Client: The target is sulfur carrier protein ThiS from Burkholderiales: MTAMLQPAIHATVNITFNGQAIPLSSRTTLAALLAALGQHCTGMATAVNGDFVAREERDACVLEAGDSVTVFRPIVGG

The starting minibinder is: DDEDEKKLIEAKKKLVDLIKYLPPDKAEELIDMFKAVLSLFKRAKSGDPDARREFRRKLRDFRRILRRARRKIKKKLQ

A model of the two together, with the target as the first chain:
Amino acid sequence: MTAMLQPAIHATVNITFNGQAIPLSSRTTLAALLAALGQHCTGMATAVNGDFVAREERDACVLEAGDSVTVFRPIVGG
Amino acid sequence: DDEDEKKLIEAKKKLVDLIKYLPPDKAEELIDMFKAVLSLFKRAKSGDPDARREFRRKLRDFRRILRRARRKIKKKLQ
């Protein structure tokens, strides 16, 4: 094992999604996470660790262990 | 309750000022964040305790997001 210098690209990282812990593969982007969760709603806005992440920036936003993802979803009909 | 409404009004004012410095698409996303928080506020006012707890969390998150975004803009203008 220690003789193997494989990158840890398959390592699992834990992030918080709206307060709930979710395990992800390493190097998972915010865009990929939202797609996997079926979160494609128009008017949805996101932040990571309190920093606004624009829709166009989500593909470049790699989630790391301990990151907190917050989603603001449109509420249609009360 | 009154304190929550004051914080919401303050956040709206800070949002309006902030979006003047942002591209329209990013401004739209932040406005959508506010709309989501406002919708939760309206449901909380109707006496839904789950909506009240969620509103307070999302308002706190939104205020932090605005503060951090405004700080970033201030650094760019220096």

Consultant: However plausible they seem, all the structures and binding effects here are computed, not measured.

Client: Round one edits the binder with Met33→Ile and Arg68→His. What happens?

Consultant: The pair underperforms badly in silico, with no reliable pose. In the starting design, our template, Met33 on helix 2 lies against the target's Ala45, Thr46, Phe52 and Phe72, while Arg68 on helix 3 forms a salt bridge with its Asp51. Shorter side chains might fail at either site.

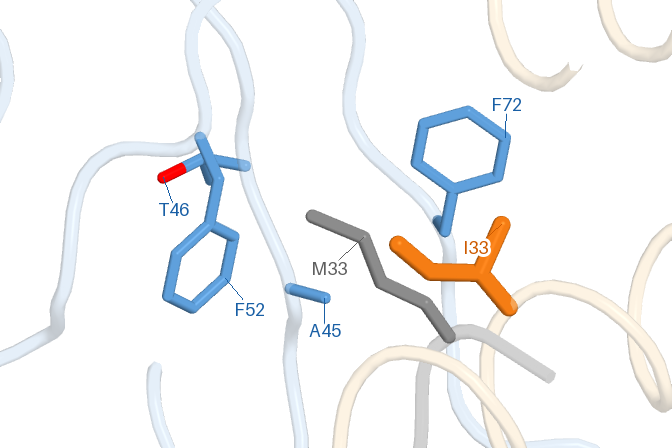
Met33→Ile (old side chain gray, new orange) beside the target's Ala45, Thr46, Phe52 and Phe72 (blue). Throughout, dashed lines are the polar contacts of just the one model drawn; the description keeps to bonds found in a majority of the models.

Client: What about Lys26→His and Leu30→Phe on helix 2?

Consultant: They are expected to enhance affinity, and become part of the template. His26 still touches the target's Phe52 and Ala54, but trades a salt bridge with Glu57 for a hydrogen bond to Glu56. Phe30 meets the target's Phe52 as leucine did. Ring-to-ring packing may help, though the credit cannot be divided.

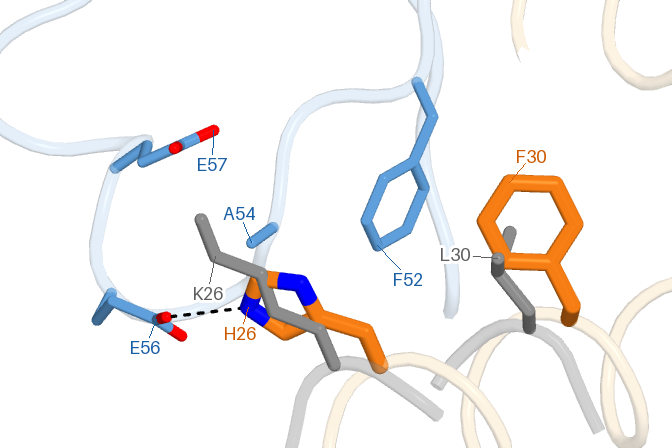
Lys26→His and Leu30→Phe with the target's Phe52, Ala54, Glu56 and Glu57.

Client: Next, Leu18→Val, Ser46→Ala and Arg68→Asn?

Consultant: Predicted affinity is about level, so the template stays. Binder positions 18 and 46, on helices 1 and 2, make no lasting target contact. Asn68 replaces the salt bridge with hydrogen bonds to the target's Asp51 and Gly50 backbone, apparently an even trade.

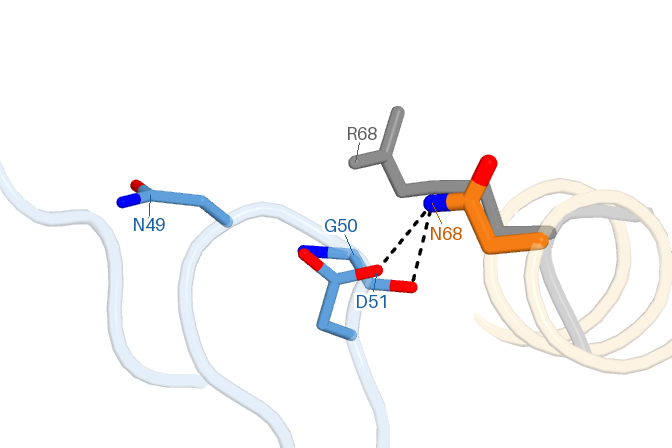
Arg68→Asn near the target's Asn49, Gly50 and Asp51.

Client: And His26→Met, Phe30→Asp and Ser39→Ile?

Consultant: These are expected to reduce affinity sharply, and no dependable pose emerges. Both binder rings against the target's Phe52 disappear, and a charge beside that hydrophobic residue is probably costly. Methionine also cannot replace His26's hydrogen bond, and the edit at 39 alters a contact with the target's Ile75.

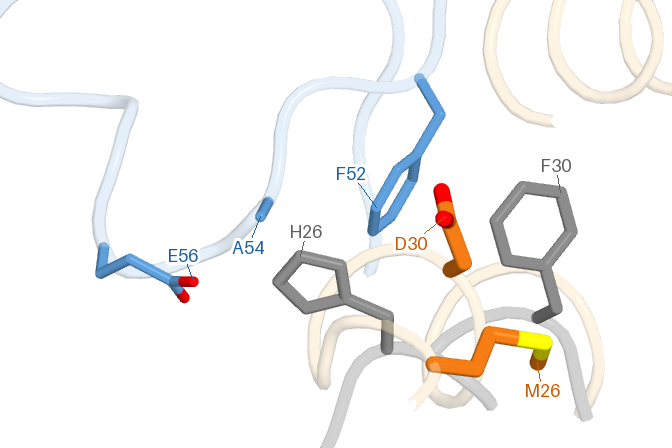
His26→Met and Phe30→Asp, overlaid on the template's pose, with the target's Phe52, Ala54 and Glu56.

Client: How do Met33→Lys, Lys35→Asn and Arg64→Met fare?

Consultant: Far below the template in silico, without a credible pose. Lys33 would bring charge between the target's Phe52 and Phe72, and Met64 cannot supply arginine's hydrogen bond to the target's Asn49 backbone. Lys35 only grazes the target, making its edit a less likely cause.

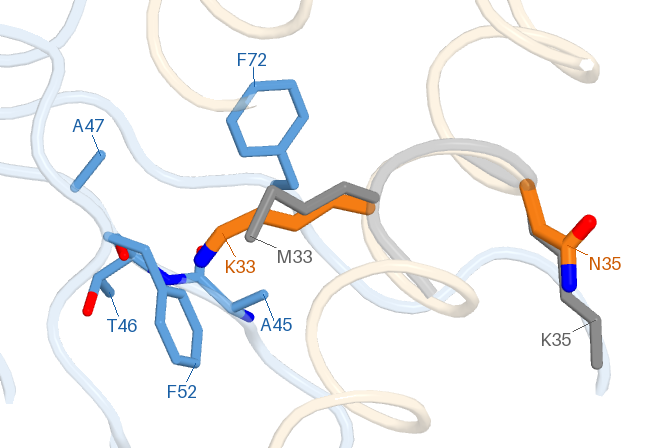
Met33→Lys and Lys35→Asn, overlaid on the template's pose, with the target's Ala45, Phe52 and Phe72.

Client: Round six is Glu29→Asp, Val37→Leu and Arg57→Glu.

Consultant: That variant underperforms in silico. On helix 2, Glu29 forms a salt bridge with the target's Arg58 and a hydrogen bond to its Arg55 backbone. The shorter Asp29 loses both, pairing with Arg55's side chain instead. Leu37 only brushes the target's Phe72, where valine sat snugly, and Glu57 loses a faint contact with its Asn18. The helix 2 edits seem likelier causes.

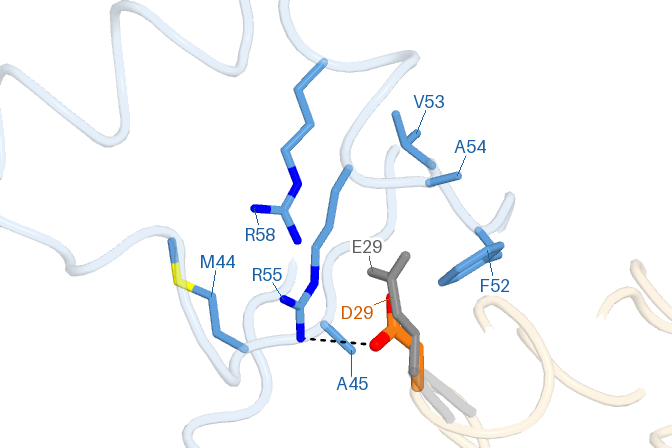
Glu29→Asp among the target's Ala45, Phe52, Arg55 and Arg58.

Client: What of Lys35→Ala with Arg68→Asn?

Consultant: Little change in affinity is expected, and neither is kept. Ala35 gives up a marginal touch on the target's Ile75. Asn68 again hydrogen-bonds to the target's Gly50 and Asp51, suggesting that this loop accepts a neutral polar partner.

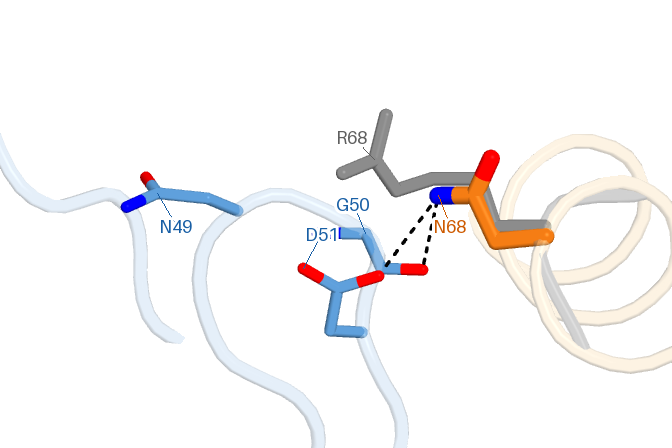
Arg68→Asn beside the target's Gly50 and Asp51.

Client: Ala36→Phe with Arg57→Glu?

Consultant: It ties with the template in silico. On helix 2, Phe36 keeps alanine's contact with the target's Phe72 and reaches its Arg73, which also pairs with the binder's Glu54. There seems to be room for bulk, but no clear reward. Glu57, again without steady contact, looks harmless.

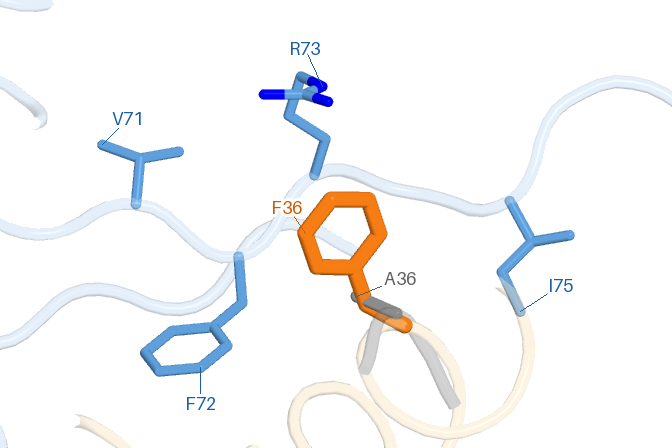
Ala36→Phe near the target's Phe72 and Arg73.

Client: Now Arg53→Gln, Lys58→Leu and Asp61→Ile, all on helix 3.

Consultant: Modelled affinity hardly moves, so the template holds. Leu58 keeps the target's Phe72 but loses its Thr70, while Ile61 touches both. The binder's Arg64 loses its hold on the target's Asn49 and Gly50, perhaps offsetting the new packing. Position 53 has no steady partner.

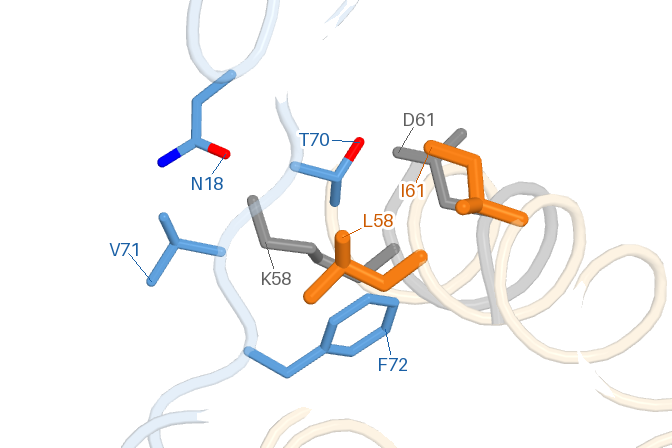
Lys58→Leu and Asp61→Ile with the target's Thr70 and Phe72.

Client: Then Val37→Trp, Lys58→Arg and Arg68→Ala?

Consultant: A steep drop in affinity is predicted, with no trustworthy pose. Val37 and Lys58 both touch the target's Phe72, so larger replacements may crowd it. Ala68, unlike arginine or asparagine, also offers the target's Asp51 no polar partner.

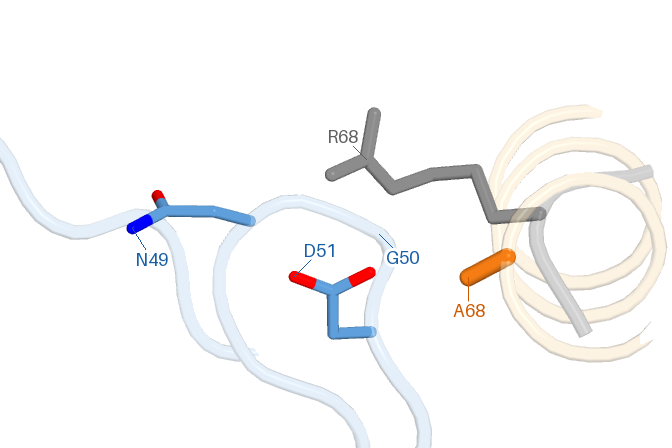
Arg68→Ala, overlaid on the template's pose, near the target's Asn49, Gly50 and Asp51.

Client: How about Glu29→Ile, Arg57→Gln and Phe62→Met?

Consultant: They perform on a par with the template in silico and are set aside. Ile29 exchanges glutamate's polar bonds for packing on the target's Gly43 and Ala45, keeps Phe52, and escapes the like charge of Glu56. Those bonds therefore seem replaceable. Met62 on helix 3 preserves contact with the target's Phe72, and Gln57 stays peripheral.

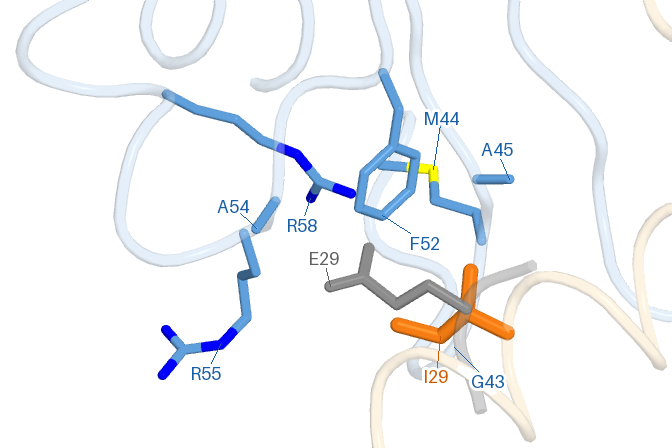
Glu29→Ile with the target's Gly43, Ala45, Phe52, Arg55 and Arg58.

Client: Round twelve tries Phe30→Met, Met33→Val and Ile65→Leu.

Consultant: The trio underperforms heavily in silico and has no convincing pose. All remain hydrophobic, so shape may be the issue. Val33 lacks methionine's reach, Met30 removes a ring from the target's Phe52, and Leu65 rebranches a helix 3 side chain lying against the target's Ala47, Gly50 and Phe72.

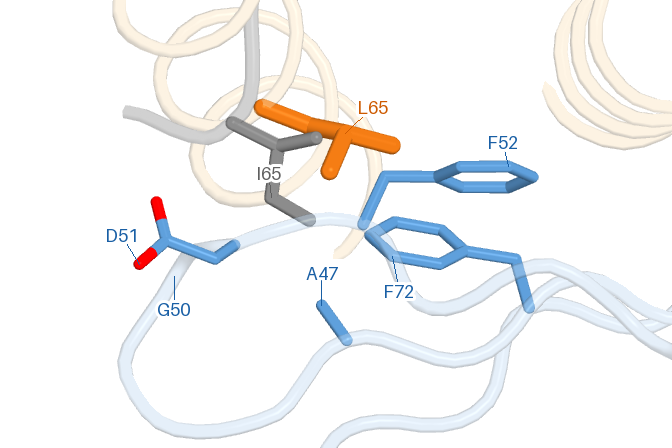
Ile65→Leu beside the target's Ala47, Gly50, Phe52 and Phe72.

Client: And Met33→Leu, Lys58→Arg and Phe62→Ile?

Consultant: Affinity is expected to fall greatly, and the pose is uncertain. All three original residues touch the target's Phe72. Every variant so far lacking Met33 has fared this way, suggesting that its flexible, unbranched chain matters, though other edits always accompany it.

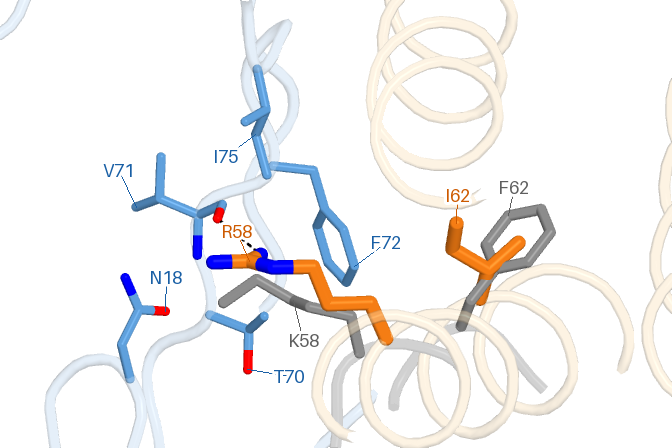
Lys58→Arg and Phe62→Ile near the target's Thr70, Val71 and Phe72.

Client: What comes of Asp32→Ile, Ile65→Val and Arg68→Asn?

Consultant: This set outperforms the template in silico and replaces it. On helix 2, Asp32 scarcely reached the target's Gly43, whereas Ile32 nestles against Gly43, Met44, Ala45 and Pro74. The binder's Lys35 and Ala36 now meet that proline too. Val65 leaves the target's Ala47 and Phe72 for Phe52, keeping Gly50, and Asn68 makes its familiar hydrogen bonds. Since Asn68 appeared in neutral variants, Ile32's hydrophobic packing is a plausible driver, but Val65 may contribute.

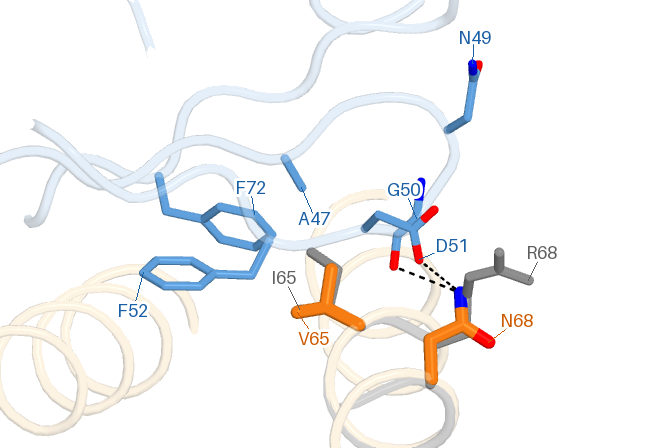
Ile65→Val and Arg68→Asn with the target's Ala47, Gly50, Asp51, Phe52 and Phe72.

Client: Next come Ala36→Ile and Lys58→Glu.

Consultant: Together they are expected to reduce affinity. Glu58 loses lysine's packing on the target's Thr70 and its hydrogen bond to the Val71 backbone, and only skims Phe72. Ile36 keeps alanine's partners, but the binder's Ile32 and Lys35 lose the target's Pro74. Either disruption could be responsible.

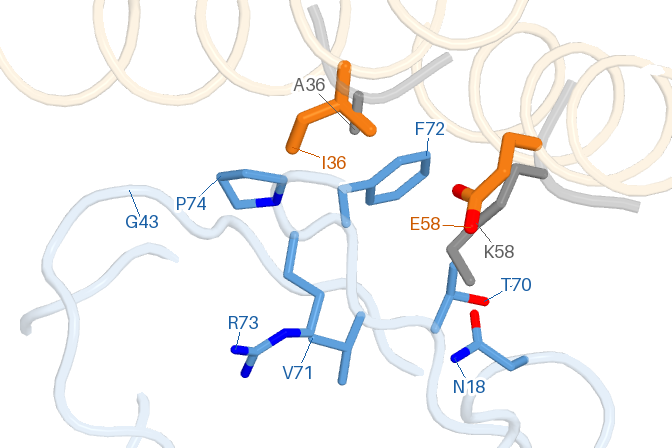
Ala36→Ile and Lys58→Glu with the target's Thr70, Val71, Phe72 and Pro74.

Client: Asp17→Glu and Asp61→Thr?

Consultant: The result is a draw in silico, leaving the template unchanged. Position 17 on helix 1 makes no steady contact. Thr61 drops aspartate's hydrogen bond to the target's Thr70 but rests against Thr70 and Phe72, which may compensate.

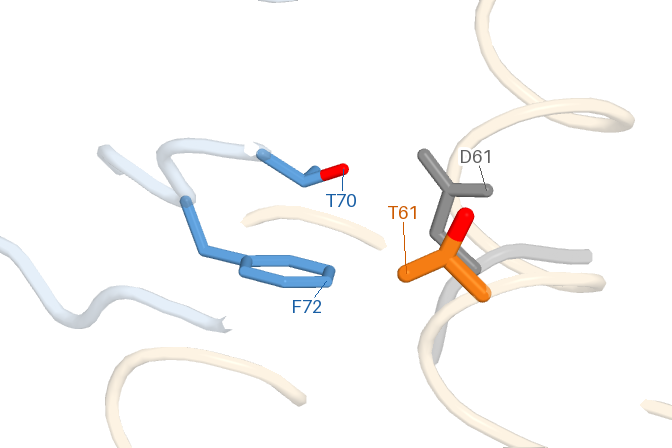
Asp61→Thr beside the target's Thr70 and Phe72.

Client: What about Asp61→Ala and Lys72→Arg?

Consultant: They underperform by a wide margin in silico. Ala61 touches the target's Asp51 instead of Thr70, and Arg72 on helix 3 pairs with the target's Glu56 instead of Asp51. Such different partners suggest a shifted binder. Alanine may be too small to hold Thr70, but the arginine could equally be responsible.

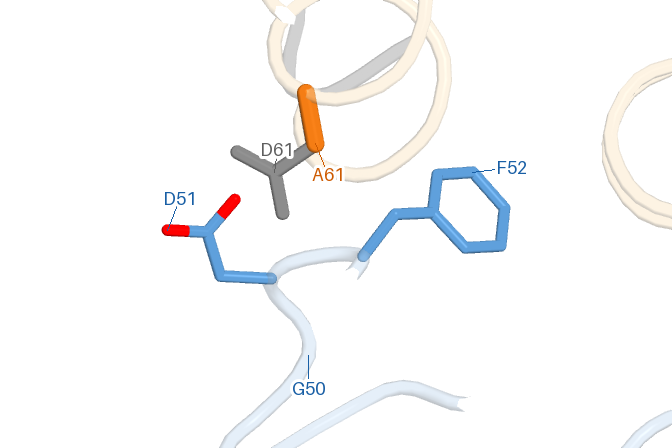
Asp61→Ala, with the template overlaid on the new pose, near the target's Gly50, Asp51 and Phe52.

Client: And Glu29→Leu, Ile32→Leu and Phe62→Ile?

Consultant: Lower affinity is predicted. Leu29 sheds glutamate's polar bonds without gaining the target's Gly43 and Ala45, as isoleucine did there. Leu32 also loses the target's Ala45. Ile62 still touches the target's Phe72, but may fit it less well than phenylalanine or methionine.

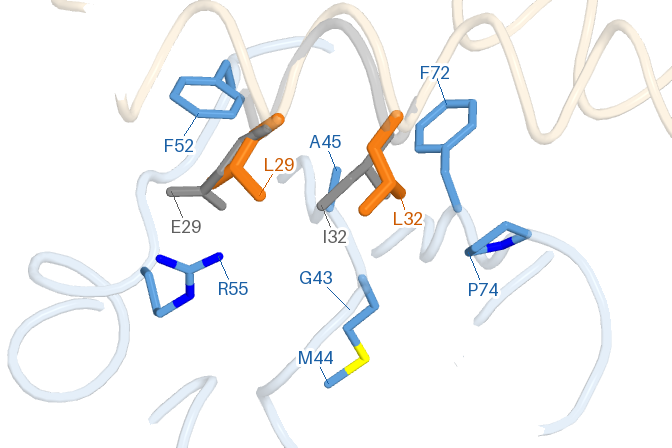
Glu29→Leu and Ile32→Leu with the target's Gly43, Ala45, Phe52, Arg55 and Pro74.

Client: Round nineteen pairs Leu40→Ile with Asp61→Thr.

Consultant: Expected affinity is essentially unchanged, and neither edit is adopted. Ile40 on helix 2 loses only a glancing contact with the target's Ile75. Thr61 again swaps a hydrogen bond for packing on the target's Phe72.

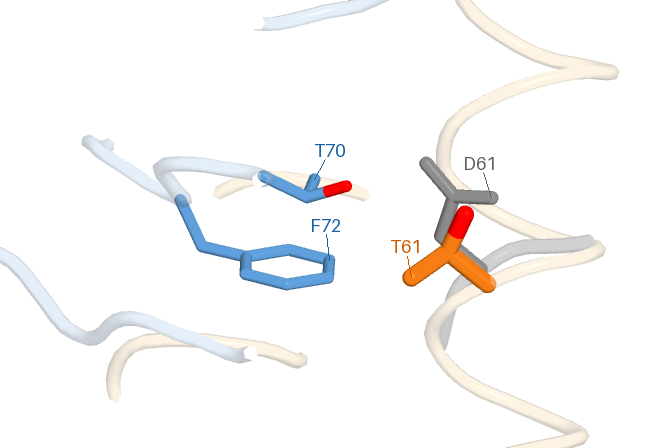
Asp61→Thr against the target's Thr70 and Phe72.

Client: Which design is best overall?

Consultant: The round fourteen template, carrying Lys26→His, Leu30→Phe, Asp32→Ile, Ile65→Val and Arg68→Asn. It far outperforms the start in silico, with a confidently predicted interface. Its sequence is: DDEDEKKLIEAKKKLVDLIKYLPPDHAEEFIIMFKAVLSLFKRAKSGDPDARREFRRKLRDFRRVLRNARRKIKKKLQ

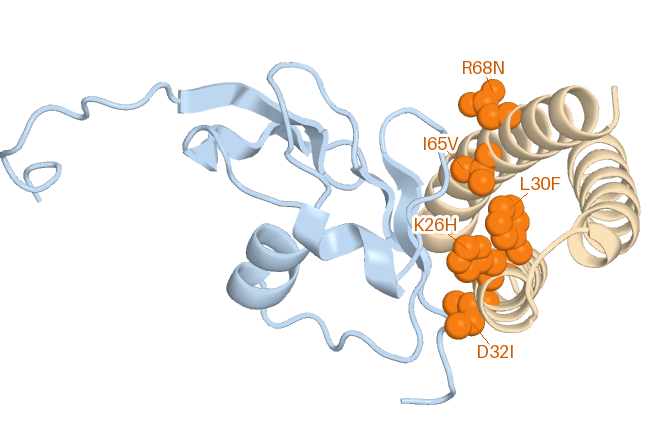
The final complex, with the target pale blue, the binder pale orange and side chains that differ from the start as orange spheres.

Client: So what does this target want from a binder?

Consultant: The predictions favor hydrophobic cover for the target's Phe52 and Phe72. The binder's Met33 spans both, with His26, Phe30 and Val65 against the first and Val37 and Phe62 against the second. Ile32 extends that cover to the target's Met44, Ala45 and Pro74.

Around this core, they favor a polar partner for the target's Asp51 at binder position 68, either asparagine or arginine, and keeping Lys72. Position 29 accepts glutamate or isoleucine, 58 lysine or leucine, and 61 aspartate, threonine or isoleucine.

They disfavor replacing Met33, putting charge at 30, enlarging 37, using arginine or glutamate at 58 or isoleucine at 62, and trimming 61 or 68 to alanine. Each of these cautions is an inference, because the edits always come in combination.